A phenylalanine on one of the target's helices was the landmark of this site, where a methionine from the starting binder lay against its ring. The target was an HPt domain-containing protein from an unclassified Oleiphilus, and the binder was a 123-residue nanobody. Every structure and binding change described here came from a computational prediction, not from an experiment.

Target sequence: MSDQTSESQCIDMDKLTETFMNNMDIVKQVLSSFKGSFVTFEEEFLNAQQQGDTELMSRLAHGLKGSAGNIRASSLSAKAADLQHKIDLGEAPGLLAEEVISGLAALICEIDAVTTG

Starting nanobody, numbered sequentially rather than by an antibody scheme: QVQLQESGGGLVQAGGSLRLSCTASGRTDLIYAMGWFRQAPGKDREFVAAIEWSSGRTDNAGSVKGRFTISRDNAKNTVYLQMNSLKPEDTAVYYCAAAVMQLGPFNYVYVYWGQGTQVTVSS

Structure prediction before any mutation:
Amino acid sequence: MSDQTSESQCIDMDKLTETFMNNMDIVKQVLSSFKGSFVTFEEEFLNAQQQGDTELMSRLAHGLKGSAGNIRASSLSAKAADLQHKIDLGEAPGLLAEEVISGLAALICEIDAVTTG
Amino acid sequence: QVQLQESGGGLVQAGGSLRLSCTASGRTDLIYAMGWFRQAPGKDREFVAAIEWSSGRTDNAGSVKGRFTISRDNAKNTVYLQMNSLKPEDTAVYYCAAAVMQLGPFNYVYVYWGQGTQVTVSS
């Protein structure tokens, strides 16, 4: 298989598989669980924003930060951390929310490719 | 790798008590939370209780609230399930599980499982 470093990659798959001793069944379970829990993130976040529920917005961003980091999606984890920080300062999420949501969608697509392929 | 070893199962009369233990070994630095699940014959596996490794926060299924208590001993890498006021419907194989990731409040990814220990509650 060709090296995937020439493609836009959300997950450091080498680190993720090493974490679980190259047990791909566990890796796929972790990725599938991530997808199941975050496929509704956009709807939940935008609803919280519409309601002015900044505490929920912060908790959603925090959850994404931690979970993305755990599956070695460090770019998305960092953007979620920046989003959480901005919300905690009382600032509007702005384009950063759109970047996080778009990055999550790309990550879910990558998970689908790994878990169904 | 995380290995989980359960103990403490057995036969007990209704109204009695039993304490299950689960000791984790190996890459215990991977563990975010520990949980107990159970499965009665012909039924789906159900959540019983969970404890976060670092914080010690706990959650119990409604069906066992007030009767079962989950706890941990960090020094021994062990979690316990104290089961009081046992009923015949608590009869099941009880599984210890270790979660490596949190996806929301008390919503964890359980990827390591013990072999299970039988609890039988007779009338």

Most of the starting interface came from CDR3, the nanobody's third binding loop. Its Met101 lay against target Phe34, Ser67, Asn70 and Ile71, while the Gln102 backbone hydrogen-bonded to target Ser67. Valines at binder positions 100, 109 and 111 covered a largely hydrophobic stretch that included target Phe20, Ile26 and Val30.

The Leu103 to Asp mutant was predicted to engage the target less strongly than the starting design did. This CDR3 leucine had rested against target Ser33 and Ser37, whereas the mutant could not be placed reliably. Aspartate can hydrogen-bond to serine, but that may not have repaid the cost of stripping water from its charge.

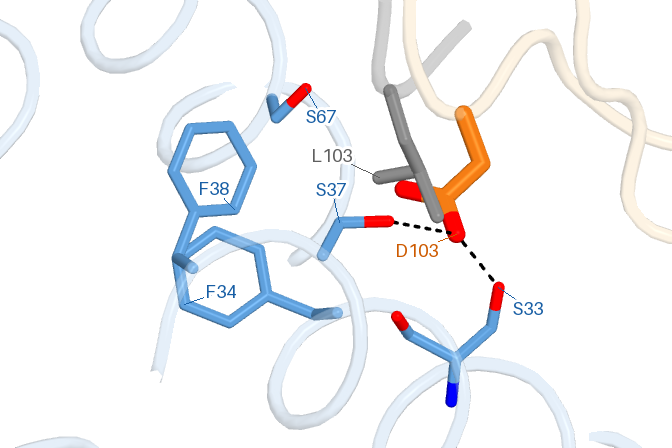
Binder Leu103 to Asp near target Ser33, Phe34 and Ser37, with the old side chain gray, the new one orange and target residues blue. Dashes in these pictures mark polar contacts in a single prediction; the text follows the consensus of the predictions, so the two can differ.

Leu103 to Thr with Tyr112 to Val made a weaker predicted binder than the starting design. Tyr112, also in CDR3, had only grazed target Phe20 and Ile26. Both replacements were smaller and branched near the backbone, but with no dependable pose, the loss could not be traced to either.

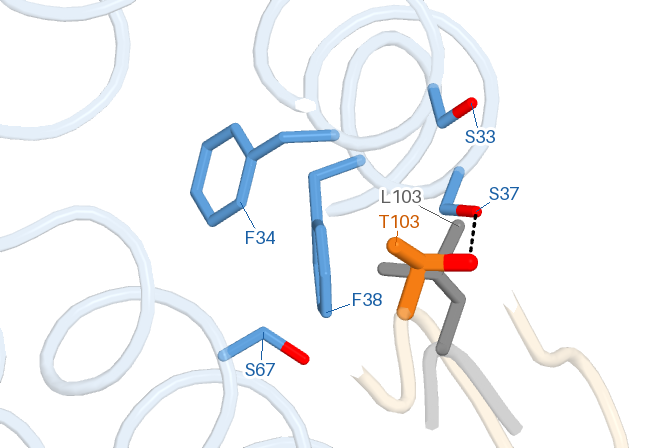
Binder Leu103 to Thr beside target Ser33, Phe34 and Ser37.

For Val111 to Thr with Tyr112 to Arg, the predicted call was worse. Binder Val111 had leaned on target Ile26, and the mutant's position was uncertain. A hydroxyl and a positive charge were probably poor company for the hydrophobic patch around target Phe20 and Ile26.

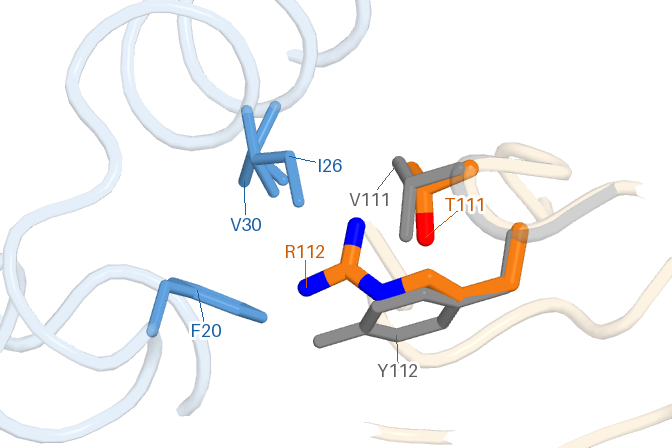
Binder Val111 to Thr and Tyr112 to Arg, laid onto the earlier pose, with target Phe20, Ile26 and Val30.

Modelling Val109 to Phe suggested poorer binding. This CDR3 valine had fitted against target Val30 and Ser33, and no convincing complex emerged with phenylalanine. The side chain stayed hydrophobic, so its bulk was the likelier problem.

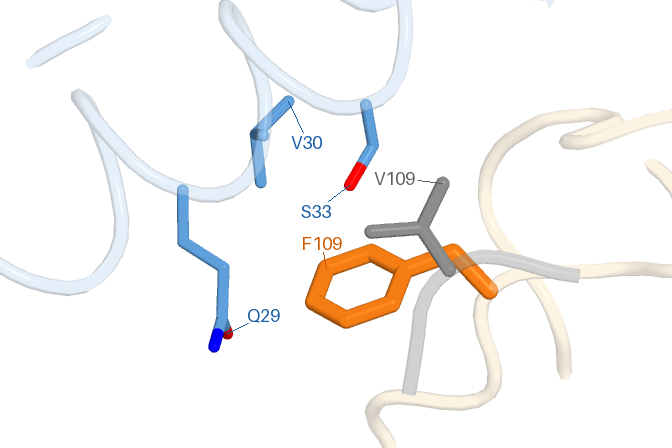
Binder Val109 to Phe beside target Gln29, Val30 and Ser33.

The Val109 to Glu mutant was expected to engage the target less strongly than the starting design did. It lacked a reliable pose, perhaps because a longer, charged side chain could not replace valine's compact fit against target Val30 and Ser33.

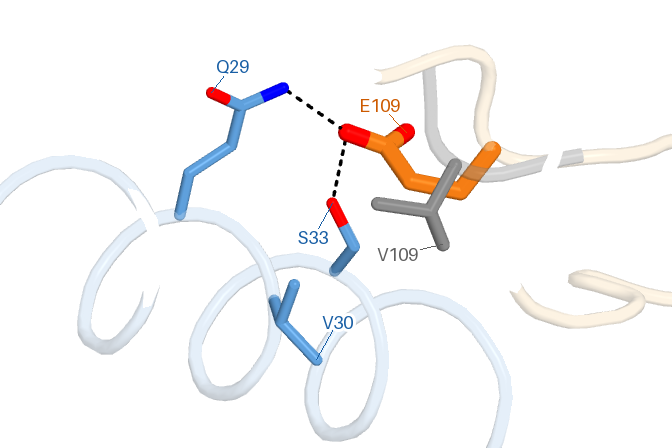
Binder Val109 to Glu beside target Gln29, Val30 and Ser33.

Leu103 to Gly made a far stronger predicted binder and became the best design so far. Leucine's packing against target Ser33 and Ser37 gave way to a backbone hydrogen bond to Ser37, and the nanobody shifted. In CDR1, Leu30 now met target Thr19 and hydrogen-bonded through the backbone to target Asn70, while binder Arg27 approached target Arg72. In exchange, binder Val100, Met101 and Val109 lost contact with target Phe20, Asn70 and Val30, respectively. Glycine, flexible and without a side chain, plausibly let the loop settle closer to the helix.

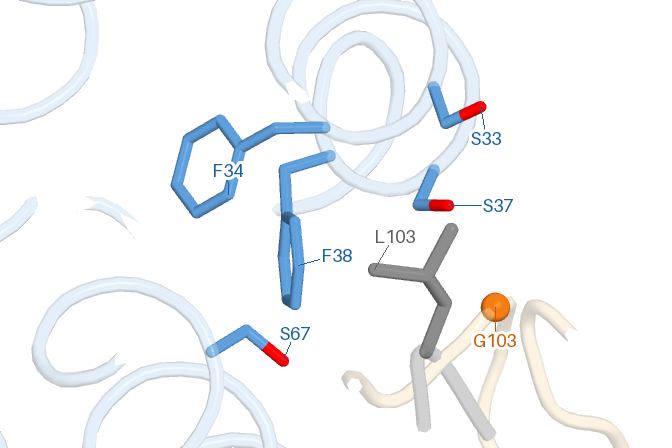
Binder Leu103 to Gly with target Ser33, Phe34, Ser37 and Ser67.

For Val109 to Gln, made on the Gly103 design, the predicted call was far worse. Glutamine kept valine's contact with target Ser33 and added a hydrogen bond to target Ser37, while binder Arg27 gained packing with target Thr19. These contacts did not explain the loss: an extra hydrogen bond is no guarantee of improvement.

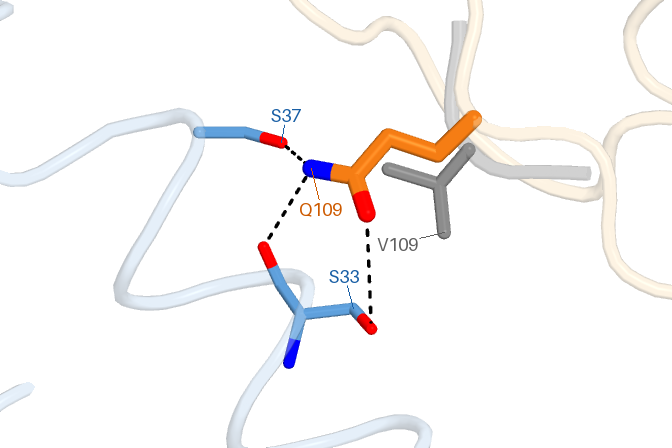
Binder Val109 to Gln beside target Ser33 and Ser37.

Modelling Glu52 to Leu with Gln102 to Ser suggested much poorer binding, with no trustworthy pose. Glu52, in CDR2, had hydrogen-bonded to target His62, which leucine's side chain cannot do. Binder Gln102 had covered target Gly63 and made backbone hydrogen bonds to target Ser37 and Ser67. Serine could keep such bonds in principle but fills less space, so either mutation could have been responsible.

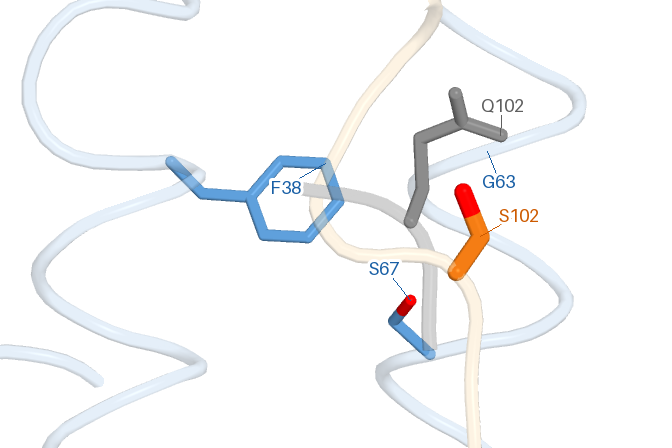
Binder Gln102 to Ser with target Phe38, Gly63 and Ser67.

The Tyr32 to His mutant was predicted to engage the target far less strongly than the best design so far did. This CDR1 tyrosine had lain over target Gly66, whereas histidine merely brushed target Gly66 and Asn70. Glycine leaves a shallow hollow on a helix, which the smaller, more polar ring probably filled less well.

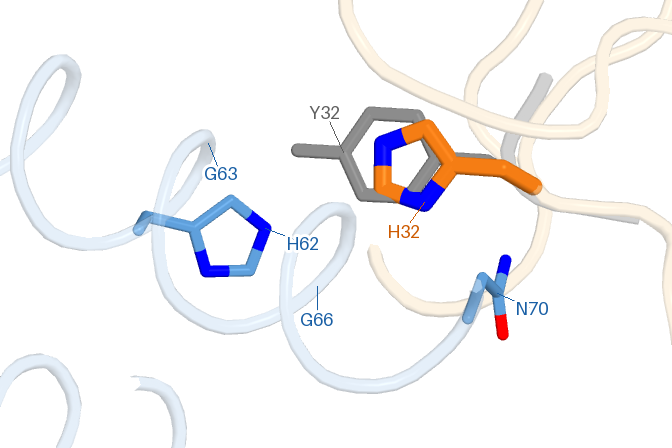
Binder Tyr32 to His with target His62, Gly63, Gly66 and Asn70.

Phe106 to Gly made a stronger predicted binder and was carried forward alongside Gly103. The CDR3 phenylalanine had rested on target Arg59, while glycine made no lasting contact. Elsewhere, binder Tyr32 gained packing with target His62, and binder Val111 with target Ile26, although Gly103 lost its hydrogen bond to target Ser37. The benefit seemed indirect, as if removing the ring let other residues seat better.

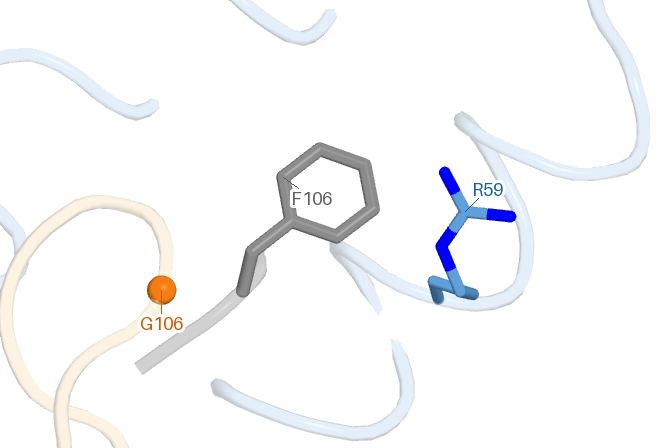
Binder Phe106 to Gly beside target Arg59.

For Arg57 to Tyr with Met101 to Tyr, the predicted call was far worse, and the pose was unresolved. Arg57, in CDR2, had packed against target Arg59 despite their like charges. Binder Met101 had nestled among target Val30, Ser33, Phe34 and Ser67. A rigid ring may not have fitted where flexible methionine did, though neither mutation was isolated.

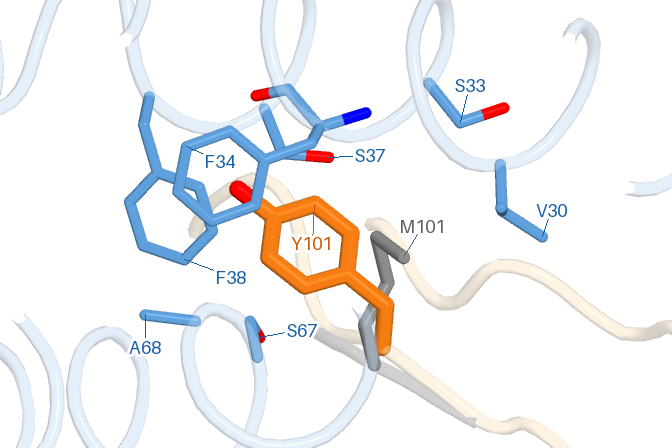
Binder Met101 to Tyr, laid onto the earlier pose, among target Val30, Ser33, Phe34 and Ser67.

Modelling Leu30 to Glu suggested much poorer binding and gave no reliable complex. Binder Leu30 had supplied packing against target Thr19 and a backbone hydrogen bond to target Asn70. Glutamate offers the same backbone, so the likely fault was a charge where nonpolar packing had been.

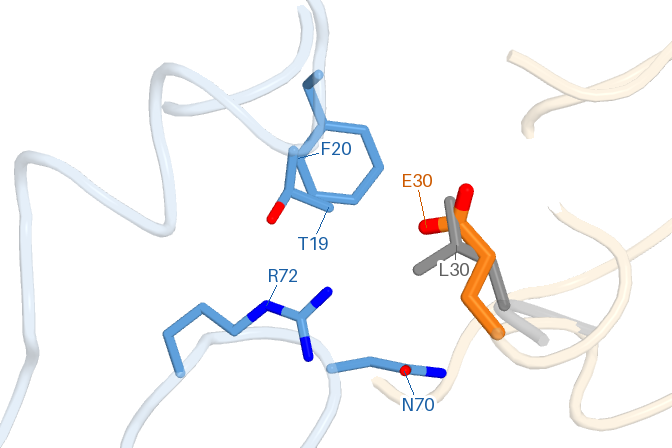
Binder Leu30 to Glu, laid onto the earlier pose, with target Thr19, Phe20, Asn70 and Arg72.

The Val109 to Gln mutant, now made with both new glycines present, was predicted to engage the target far less strongly than the best design so far did. Valine had still touched target Ser33, and this time glutamine gave no dependable pose. Every replacement tried here was larger, which suggested a need for compactness.

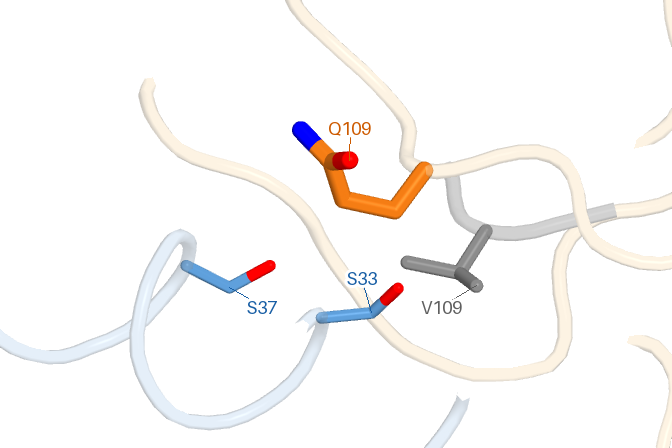
Binder Val109 to Gln with target Ser33 and Ser37.

Arg27 to Val made a far weaker predicted binder. Binder Arg27 had sat near target Arg72, so removing its charge might have looked helpful. Yet valine found no steady partner, and binder Tyr32 and Val111 lost their contacts with target His62 and Ile26. The arginine may have supported the loop's shape, but its own contacts did not explain the result.

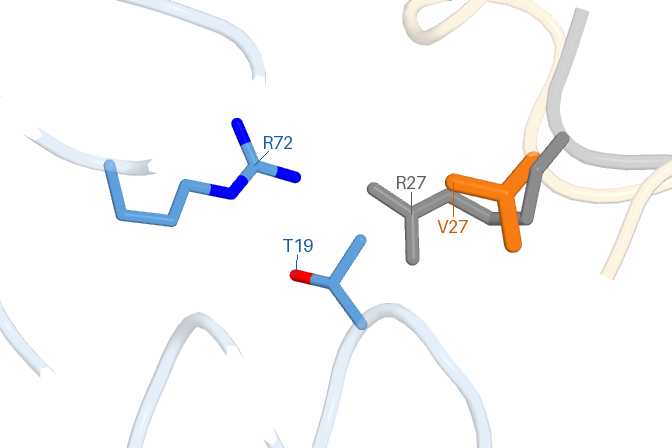
Binder Arg27 to Val near target Thr19 and Arg72.

For Tyr112 to Met, the predicted call was far worse. The tyrosine had only skimmed target Phe20, yet the mutant could not be placed with confidence. So light a contact hardly accounted for the loss, and the ring may also have braced the base of CDR3.

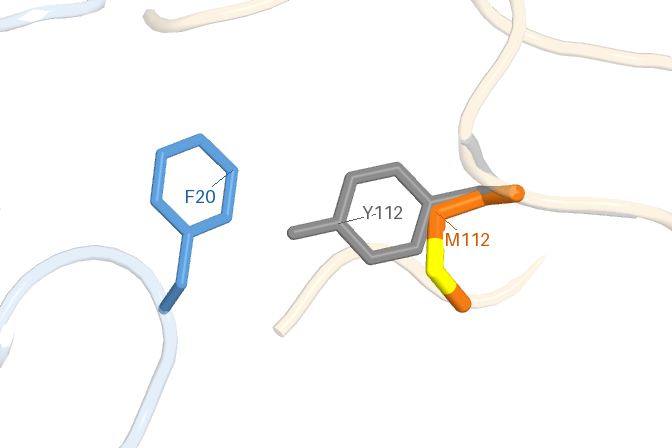
Binder Tyr112 to Met, laid onto the earlier pose, beside target Phe20.

Modelling Arg57 to Gly suggested much poorer binding, with an uncertain pose. Glycine removed the like charge beside target Arg59, but also the side chain that had packed there. Arginines can stack despite their charges, and that contact may have outweighed the repulsion.

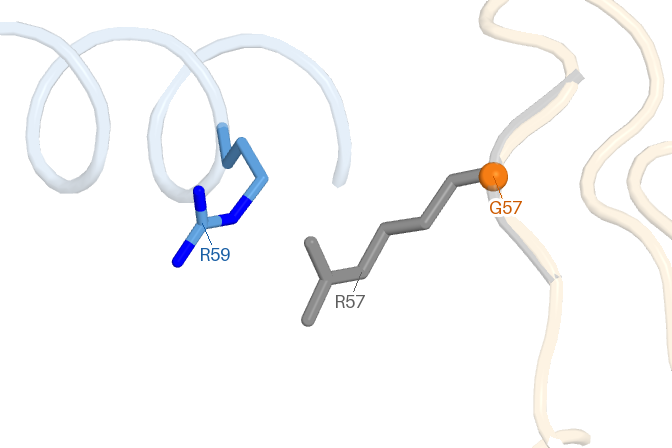
Binder Arg57 to Gly, laid onto the earlier pose, beside target Arg59.

The Tyr112 to His mutant was expected to engage the target far less strongly than the best design so far did. The light touch on target Phe20 disappeared, as did binder Val111's packing with target Ile26. A small, polar ring was apparently no substitute for a six-carbon one.

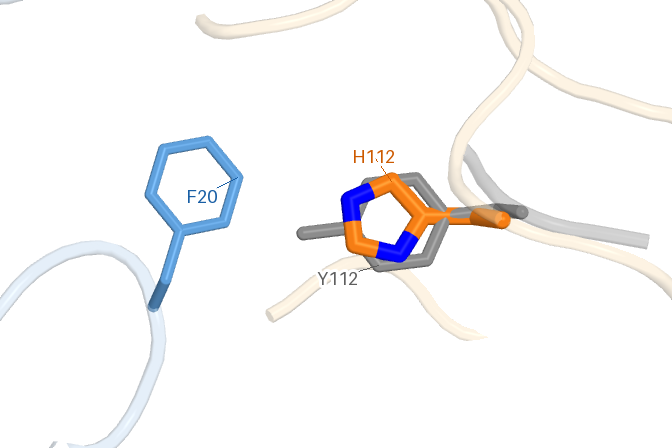
Binder Tyr112 to His beside target Phe20.

Tyr32 to Met with Tyr112 to Phe made a stronger predicted binder, and both mutations were kept. Met32 covered target Gly63 and Gly66, where tyrosine had met His62 and Gly66. Phe112 packed against target Phe20, which tyrosine had only grazed. Binder Leu30 gained packing with target Asn70, and binder Pro105 with target Leu56 and Arg59. The hydrogen bonds from binder Glu52 and Gln102 to target His62 and Ser37, respectively, were lost, along with Val111's contact with target Ile26. Closer nonpolar fit plausibly outweighed those losses, but neither mutation could be credited alone.

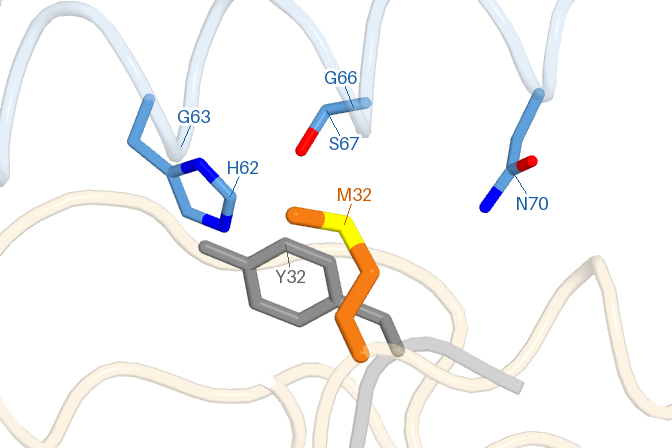
Binder Tyr32 to Met with target His62, Gly63, Gly66 and Asn70.

That last mutant was the best design overall, predicted to bind far better than the start and with a confidently modelled interface. It carried Tyr32 to Met, Leu103 to Gly, Phe106 to Gly and Tyr112 to Phe.

Final sequence: QVQLQESGGGLVQAGGSLRLSCTASGRTDLIMAMGWFRQAPGKDREFVAAIEWSSGRTDNAGSVKGRFTISRDNAKNTVYLQMNSLKPEDTAVYYCAAAVMQGGPGNYVYVFWGQGTQVTVSS

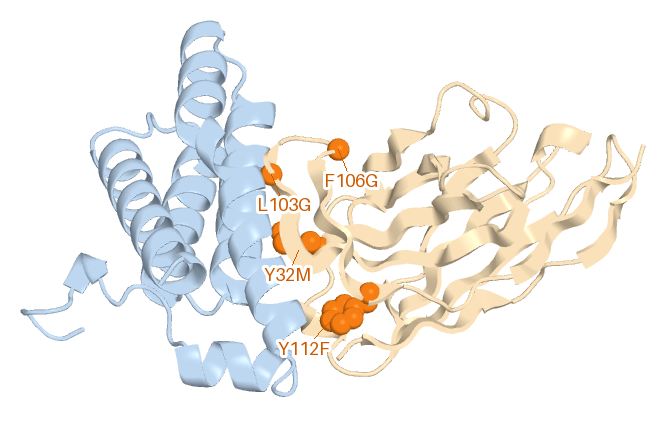
The final complex, with the target pale blue, the binder pale orange and side chains that differ from the start as orange spheres.

Against this target, the predictions favored nonpolar side chains that followed the helices closely: binder Met101 at target Val30 and Phe34, Leu30 at target Thr19 and Phe20, and a compact Val109 at target Ser33. They also favored the combination of Met32 over target Gly63 and Gly66 with Phe112 against target Phe20. Glycine was preferred at binder positions 103 and 106, apparently because it let the loops settle. Around this packing lay backbone hydrogen bonds from binder Leu30 and Val100 to target Asn70 and from Gln102 to target Ser67, a hydrogen bond from Ser54 to target His62, and a salt bridge from Arg57 to target Glu55.

The predictions disfavored acidic residues at binder positions 30, 103 and 109, larger side chains at 109, histidine at 32 or 112, and methionine at 112. They also favored keeping binder Arg27 and Arg57, even though each sat beside a target arginine.